Engineer: Our nanobody covers a patch of helix and adjoining loops on the periplasmic mercury ion-binding protein from Pseudomonadota.

The target sequence is MRLTILLALALPPLLSFAGTPRTVMLDVRSMDCAVCPITIRKALERVPGVNEAKVDFDRKTATVTYDPERATPDALIQATTQVGYPSTLHP

The starting nanobody is QVQLQESGGGVVGPGGSLRLACAFSGRTSSIHRVAWFRQTPGEERDFVAAINWGSGGASYGDFVEGRFTITRDNAKNTVNLQMNFLKPEDTADYYCAALSLDDDGYLQSYWGQGTQVTVSS

In silico complex, binder last:
Amino acid sequence: MRLTILLALALPPLLSFAGTPRTVMLDVRSMDCAVCPITIRKALERVPGVNEAKVDFDRKTATVTYDPERATPDALIQATTQVGYPSTLHP
Amino acid sequence: QVQLQESGGGVVGPGGSLRLACAFSGRTSSIHRVAWFRQTPGEERDFVAAINWGSGGASYGDFVEGRFTITRDNAKNTVNLQMNFLKPEDTADYYCAALSLDDDGYLQSYWGQGTQVTVSS
Repeated sequence: MRLTILLALALPPLLSFAGTPRTVMLDVRSMDCAVCPITIRKALERVPGVNEAKVDFDRKTATVTYDPERATPDALIQATTQVGYPSTLHP
Repeated sequence: QVQLQESGGGVVGPGGSLRLACAFSGRTSSIHRVAWFRQTPGEERDFVAAINWGSGGASYGDFVEGRFTITRDNAKNTVNLQMNFLKPEDTADYYCAALSLDDDGYLQSYWGQGTQVTVSS
């Protein structure tokens, strides 16, 4: 019988967020009002792992910098969609 | 702080029409966008349509293909979804959502209970 069990290391530290951030751009063609950019930015900013969201009203885009270990492009698209601004990943 | 009530769902034959309504009340002054979503069991919620409360600018999900029209009545605090040329695949629970940006700039979403639309062949 060993104590091999001492998984006291079950708590990995948060070494985690030292990774390289990723940046993607979303097309948000439904952005057609002065308040639209604010709602889109705030919806993106509350996604876990998002570091920054910049919304360009004239181009109808959102540029999002995020931690790929915590967020995905699909999560970003869902975040804008759920507040009534469907988006797609810009090529 | 905002309450939403959907109505107008029901059963209709293919090619038929229904008109959904979303009435909202409470602290409605910070609502700036109202949207319709739909959901079938076992699937994710689909975006149907949205309207800017102030401007009346509207947007639609791709599957709508010109068959639905979203409108608003600011005086009655209502948003309507006219659904025409209904297909069996339009069968779902339809949910209204109101998007609020409060005085502190916090974004909140308020949801209704849903109204069932059934298109039976």

What is that surface like?

Analyst: The target's helices present Val35, Ile38, Thr39, Lys42, Arg46 and Thr81 through Val83. Its loops add Ser30, Asp32, Cys33 and Gly84 through Pro86, giving a mix of hydrophobic and polar groups. Numbering is sequential along each chain, not by an antibody scheme. Every structure and binding effect here is inferred by computation, not observed.

Engineer: Substitutions are always in the nanobody, each made on the incumbent, the best design so far. The first step is Ala50Ser+Leu101Phe. Ala50 in CDR2 grazes target Gly84, while Leu101 in CDR3 rests on target Ile38 and Lys42.

Analyst: The pair is a far poorer predicted binder, with no reliable placement on the target. Added polarity at 50 or a rigid ring at 101 could be responsible.

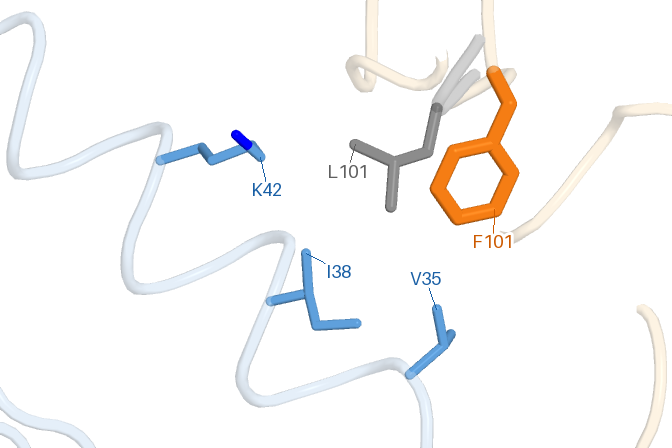
Leu101Phe is overlaid on the incumbent's pose near Val35, Ile38 and Lys42, with the old side chain gray, the new one orange and target residues blue. Dashes in these pictures mark polar contacts in a single prediction; the text counts only contacts that most of the models share.

Engineer: What about Leu107Val? This CDR3 leucine lies against the target's Thr39, Lys42 and Ala43.

Analyst: It ranks far worse. Valine keeps Thr39 and Lys42 but misses Ala43. Nanobody Leu101 trades Lys42 for Val35, and His32 and Phe37 also lose packing. The shorter side chain may let the whole interface shift.

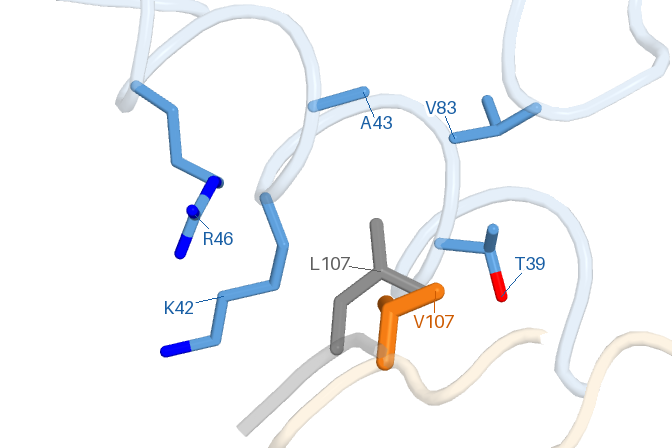
Leu107Val is shown with target Thr39, Lys42, Ala43 and Arg46.

Engineer: And Leu99Arg, where the CDR3 leucine contacts target Val83?

Analyst: Expect a weaker binder. Arginine keeps Val83 and hydrogen-bonds to the target's Gln82 backbone, but nanobody Arg33, Leu101 and Leu107 each give up some packing. A charge beside hydrophobic Val83 probably costs more than the bond returns.

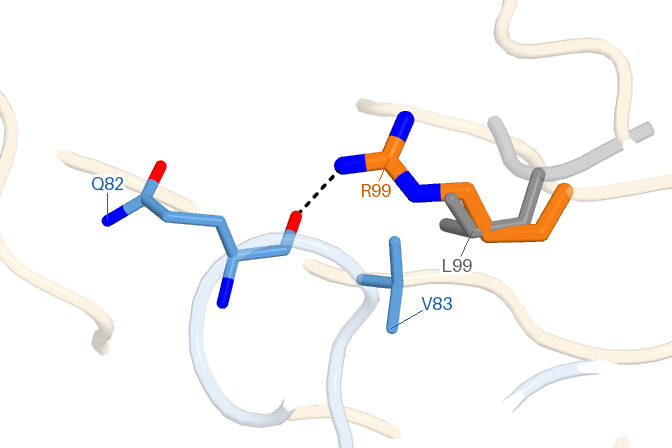
Leu99Arg appears beside target Gln82 and Val83.

Engineer: His32 in CDR1 touches target Val35 and Thr39, and hydrogen-bonds to the latter. How does His32Ile fare?

Analyst: It is a much poorer predicted binder. Isoleucine only brushes those residues, and nanobody Leu101 comes off Ile38. Histidine seems to offer both a flat packing surface and a polar partner for the threonine hydroxyl, and isoleucine has neither.

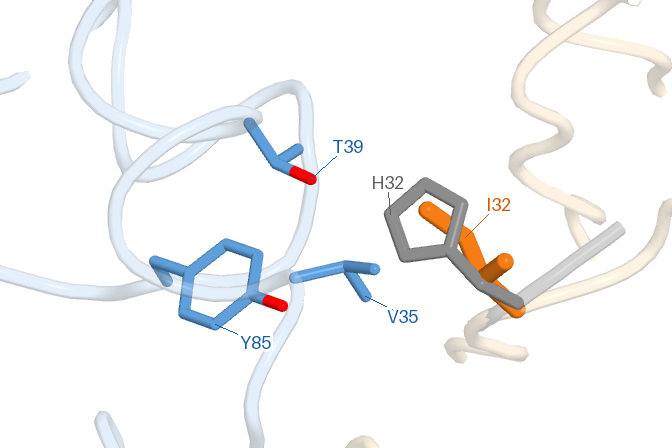
His32Ile is shown with target Val35, Thr39 and Tyr85.

Engineer: Take Asn52Gln+Leu107Val. Asn52 in CDR2 hydrogen-bonds to target Asp32 and touches Cys33, and Leu107 again starts on Thr39, Lys42 and Ala43.

Analyst: This ranks far worse, and no dependable pose emerges. Leu107Val is already damaging alone, so we learn little about the longer amide at 52.

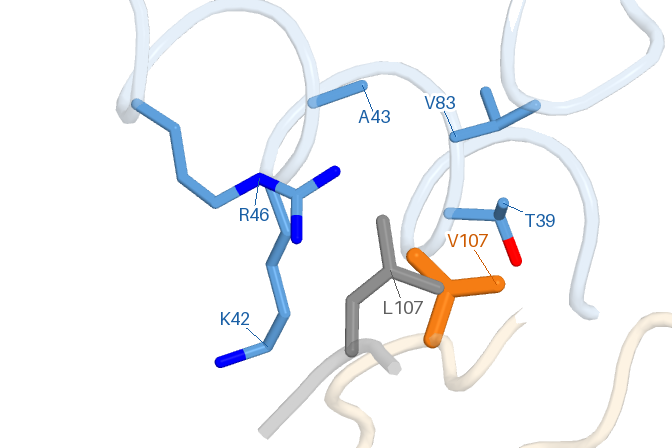
Leu107Val is drawn near target Thr39, Lys42, Ala43 and Arg46.

Engineer: What of Asn52Leu alone, at that same contact with Asp32 and Cys33?

Analyst: It is expected to be a far weaker binder, and its position on the target is uncertain. A branched hydrophobic group may fit badly so close to the aspartate's charge.

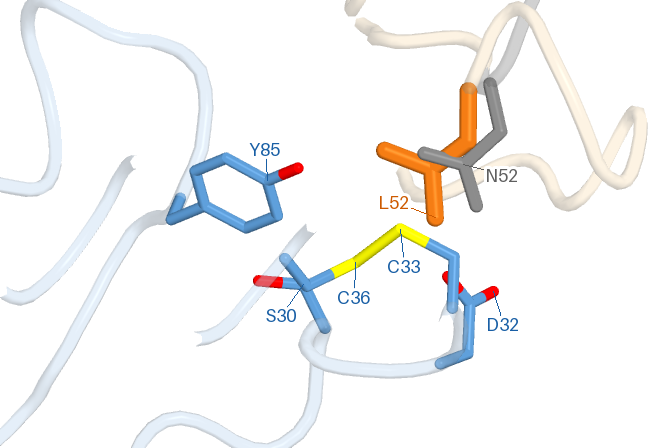
Asn52Leu is overlaid on the incumbent's pose near target Ser30, Asp32 and Cys33.

Engineer: Arg33 in CDR1 hydrogen-bonds to the backbone of target Gly84 and lies against Gly84 and Tyr85. What happens with Arg33Thr?

Analyst: The variant ranks far worse and finds no convincing pose. Threonine is presumably too short to reach that backbone or cover the tyrosine.

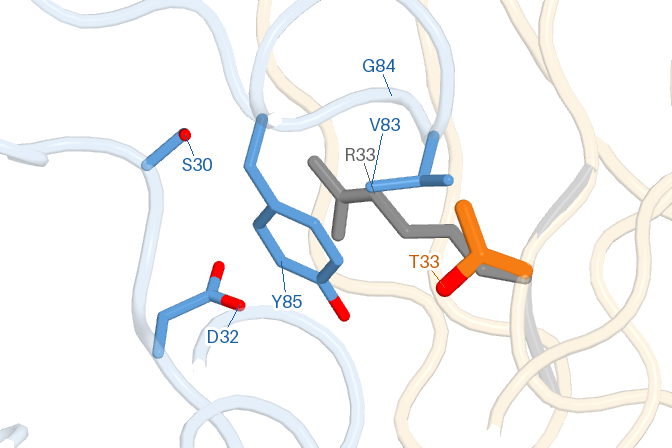
Arg33Thr is overlaid on the incumbent's pose near target Val83, Gly84 and Tyr85.

Engineer: How about Leu99Trp, replacing the leucine that sits on target Val83?

Analyst: That is a better predicted binder and becomes the incumbent. Tryptophan covers both Val83 and Gly84, although nanobody His32, Arg33 and Leu107 each shed some packing. A broad, uncharged ring plausibly suits this hydrophobic spot better than leucine or arginine.

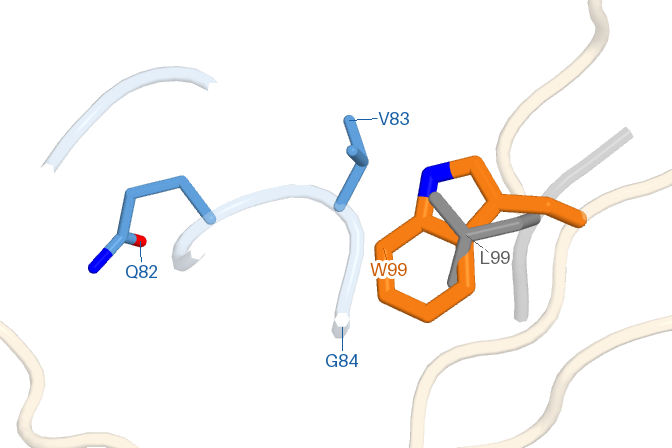
Leu99Trp is shown with target Gln82, Val83 and Gly84.

Engineer: From there, consider Trp99Phe+Leu101Arg. Trp99 covers target Val83 and Gly84, and Leu101 now rests on Val35 and Ile38.

Analyst: Together they rank far worse. Phenylalanine keeps only Val83 and arginine only Ile38, despite added packing from nanobody His32 and Leu107. I suspect the charge on a hydrophobic patch, but this step cannot separate the two.

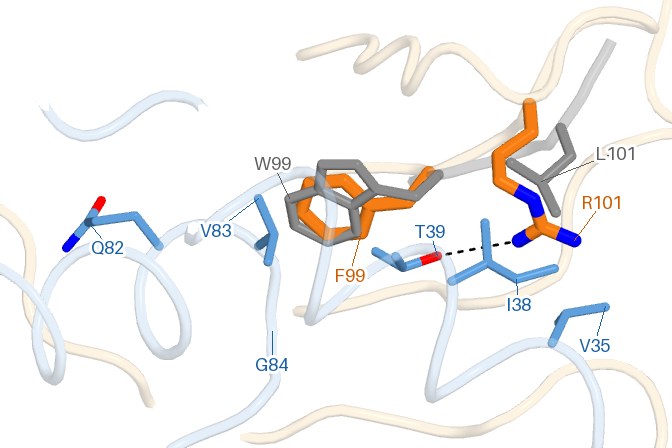
Trp99Phe+Leu101Arg appears with target Val35, Ile38, Val83 and Gly84.

Engineer: What about Arg33Lys? The arginine still bonds to the target's Gly84 backbone and leans on Tyr85.

Analyst: Lysine gives a far poorer predicted binder, with no trustworthy pose. Positive charge alone appears insufficient. Arginine's flat guanidinium group has more hydrogen-bond donors and can lie against a ring.

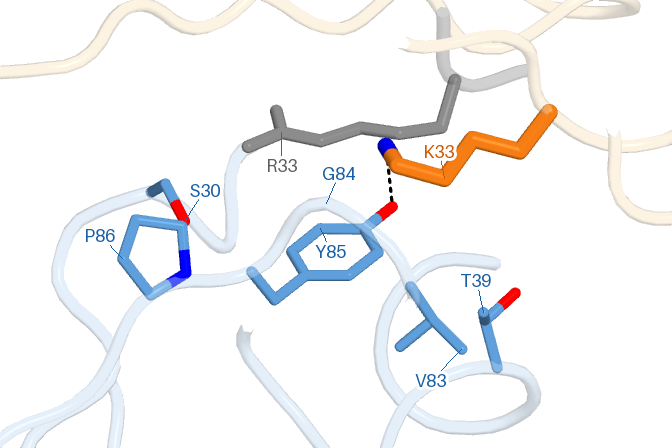
Arg33Lys is drawn with target Ser30, Gly84, Tyr85 and Pro86.

Engineer: Ala50 now sits snugly on target Gly84. What does Ala50Phe do?

Analyst: It ranks far worse, and the complex has no settled arrangement. Where a methyl group already meets the target, there is probably no room for a ring.

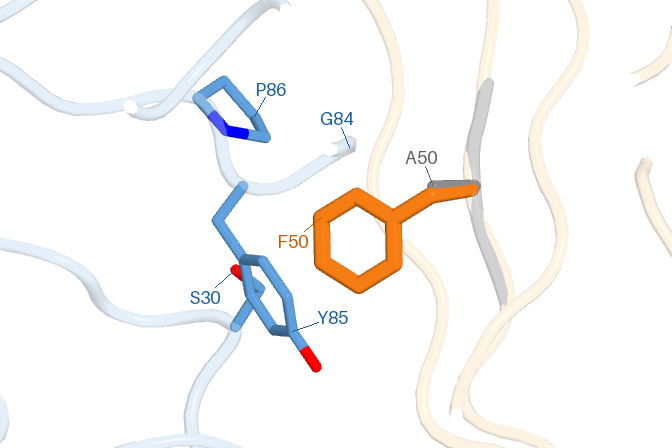
Ala50Phe is overlaid on the incumbent's pose near target Gly84, Tyr85 and Pro86.

Engineer: Then Ser59Val+Leu107Tyr. Ser59 in CDR2 skims target Ser30, Gly84 and Pro86, while Leu107 contacts Thr39.

Analyst: The combination is expected to be a much weaker binder and cannot be placed reliably. Tyrosine might crowd the target helix, but the valine's share is unknown.

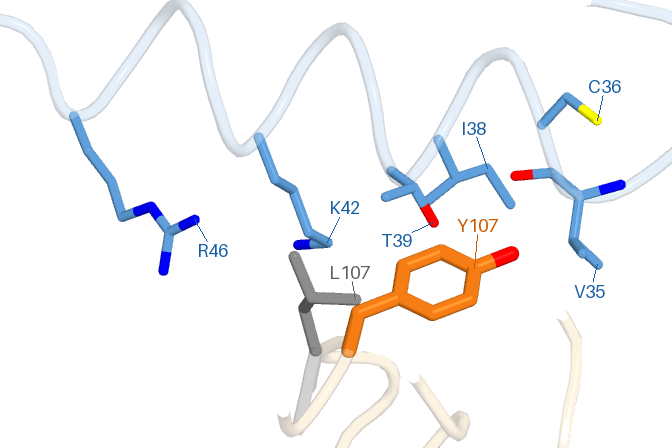
Leu107Tyr is overlaid on the incumbent's pose near target Ile38, Thr39, Lys42 and Arg46.

Engineer: And Arg33Phe, in place of the arginine on target Gly84 and Tyr85?

Analyst: It ranks far worse, without a credible pose. Phenylalanine is flat but cannot donate the hydrogen bond to Gly84, which suggests that a flat surface is not enough either.

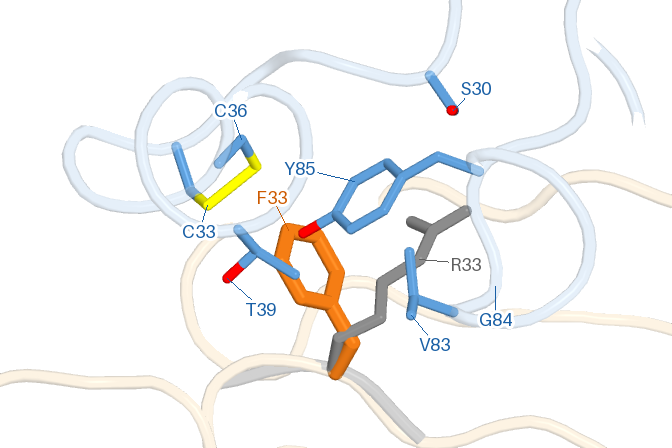
Arg33Phe is overlaid on the incumbent's pose near target Ser30, Gly84 and Tyr85.

Engineer: Ser55 in CDR2 makes only glancing contact with target Asp32. How does Ser55Glu compare?

Analyst: It ranks about the same, so the incumbent stays. Glutamate just brushes Asp32 and Cys33. Nanobody Gly57 gains a backbone hydrogen bond to Asp32, and Arg33 regains packing on Gly84. Position 55 seems peripheral enough to tolerate a like charge near the aspartate.

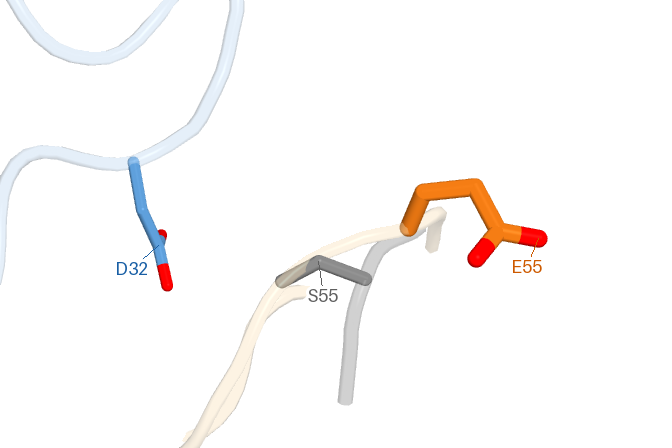
Ser55Glu is shown beside target Asp32.

Engineer: What of Arg33Leu, again at the contact with the Gly84 backbone and Tyr85?

Analyst: That is a far poorer predicted binder, with no clear pose. Along with threonine, lysine and phenylalanine, it suggests this site needs arginine's reach, shape and donors together.

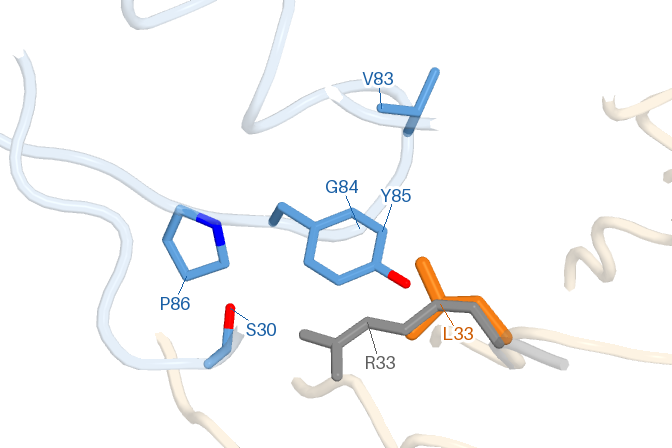
Arg33Leu is overlaid on the incumbent's pose near target Gly84, Tyr85 and Pro86.

Engineer: Take Ser59Pro+Gly105Leu. Ser59 lightly touches target Ser30, Gly84 and Pro86, and Gly105 in CDR3 now only grazes Lys42.

Analyst: This is expected to be a stronger binder, and both substitutions join the incumbent. Proline nestles against Ser30 and Pro86. The backbones of nanobody Leu105 and Leu107 hydrogen-bond to Lys42 and Arg46, respectively. Both substitutions restrict backbone freedom, which may help, but neither can be credited alone.

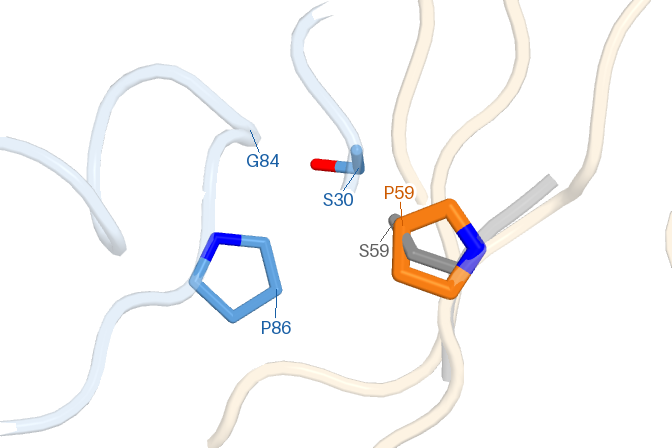
Ser59Pro appears with target Ser30, Gly84 and Pro86.

Engineer: How about Asn52Gly? The asparagine still hydrogen-bonds to target Asp32 and touches Cys33.

Analyst: It ranks better and is carried forward. Glycine hardly meets Asp32, but nanobody Arg33 now forms a salt bridge with it and hydrogen-bonds to the target's Ser30 backbone. Nanobody His32 picks up Cys33, while Leu107 loses its bond to Arg46. Removing the side chain probably makes room for Arg33, which also fits the poor showing of leucine at 52.

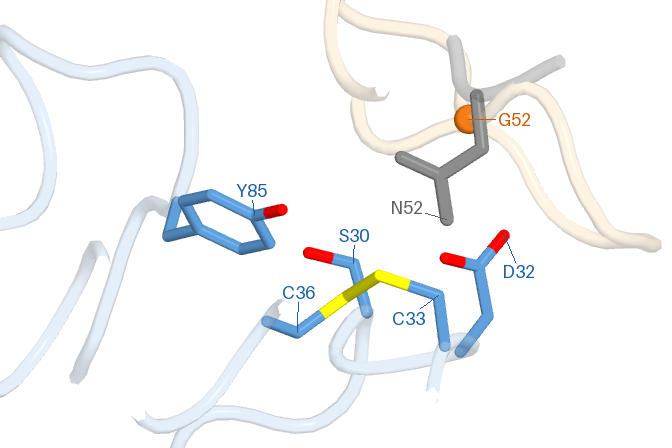
Asn52Gly is shown with target Ser30, Asp32, Cys33 and Tyr85.

Engineer: What about Trp99Phe by itself, with the tryptophan on target Val83 and Gly84?

Analyst: It is an equally good predicted binder, or nearly so, and Trp99 stays. Phenylalanine touches only Val83, so a ring there seems to matter more than reaching Gly84. That points to Leu101Arg as the trouble in the earlier pair, though the background has since changed.

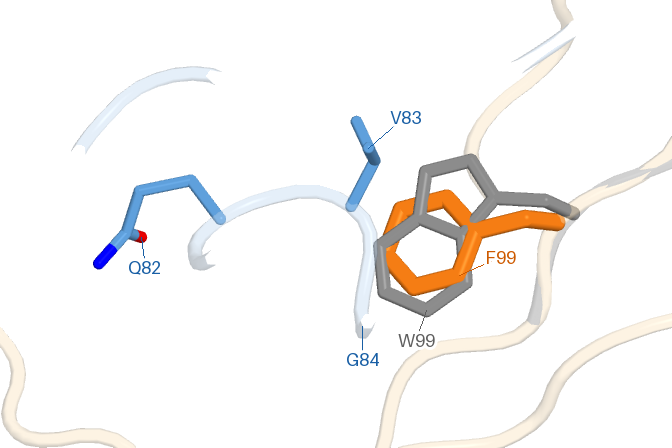
Trp99Phe is drawn beside target Gln82, Val83 and Gly84.

Engineer: And Ser55Thr+Leu101Trp? Ser55 skims target Asp32, and Leu101 rests on Val35 and Ile38.

Analyst: The pair ranks far worse. Threonine still only skims Asp32. Tryptophan spreads over Val35, Ile38, Thr39 and Lys42 and hydrogen-bonds to Thr39, while nanobody Leu105 loses its backbone bond to Lys42. The ring may displace its own loop, though its effect is not isolated. More contacts need not mean a better fit.

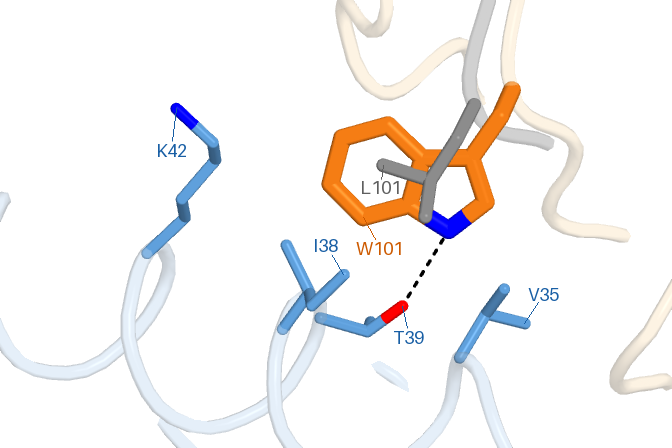
Leu101Trp is shown with target Val35, Ile38, Thr39 and Lys42.

Engineer: Which design comes out best overall?

Analyst: The one carrying Asn52Gly+Ser59Pro+Leu99Trp+Gly105Leu. It is a far better predicted binder than the start, and its interface is modelled with confidence.

Its sequence is QVQLQESGGGVVGPGGSLRLACAFSGRTSSIHRVAWFRQTPGEERDFVAAIGWGSGGAPYGDFVEGRFTITRDNAKNTVNLQMNFLKPEDTADYYCAAWSLDDDLYLQSYWGQGTQVTVSS

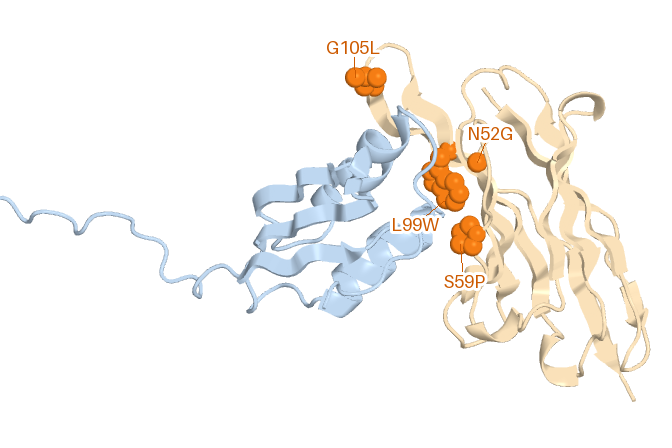
The final complex has the target in pale blue, the nanobody in pale orange and the side chains that differ from the start as orange spheres.

Engineer: So what does this target want from a binder?

Analyst: In CDR1, the predictions favor arginine at 33, engaging target Ser30, Asp32, Gly84 and Tyr85, and histidine at 32, hydrogen-bonded to Thr39. In CDR2 they favor small residues, with alanine at 50 against Gly84 and glycine at 52 leaving space near Asp32. Proline at 59, on Ser30 and Pro86, is supported only together with leucine at 105.

In CDR3 they favor an aromatic ring at 99 over Val83, and leucines at 101, 105 and 107 along the target helix from Val35 to Arg46. Framework Phe37, Arg45 and Phe47 cover the target's Thr81, Gln82, Gly84 and Pro86, though no step tests them.

The predictions argue against replacing Arg33, putting isoleucine at 32, adding bulk at 50 or 52, placing arginine at 99 or shortening Leu107. Rings or a charge at 101 also look unfavorable, although that evidence comes only from paired substitutions.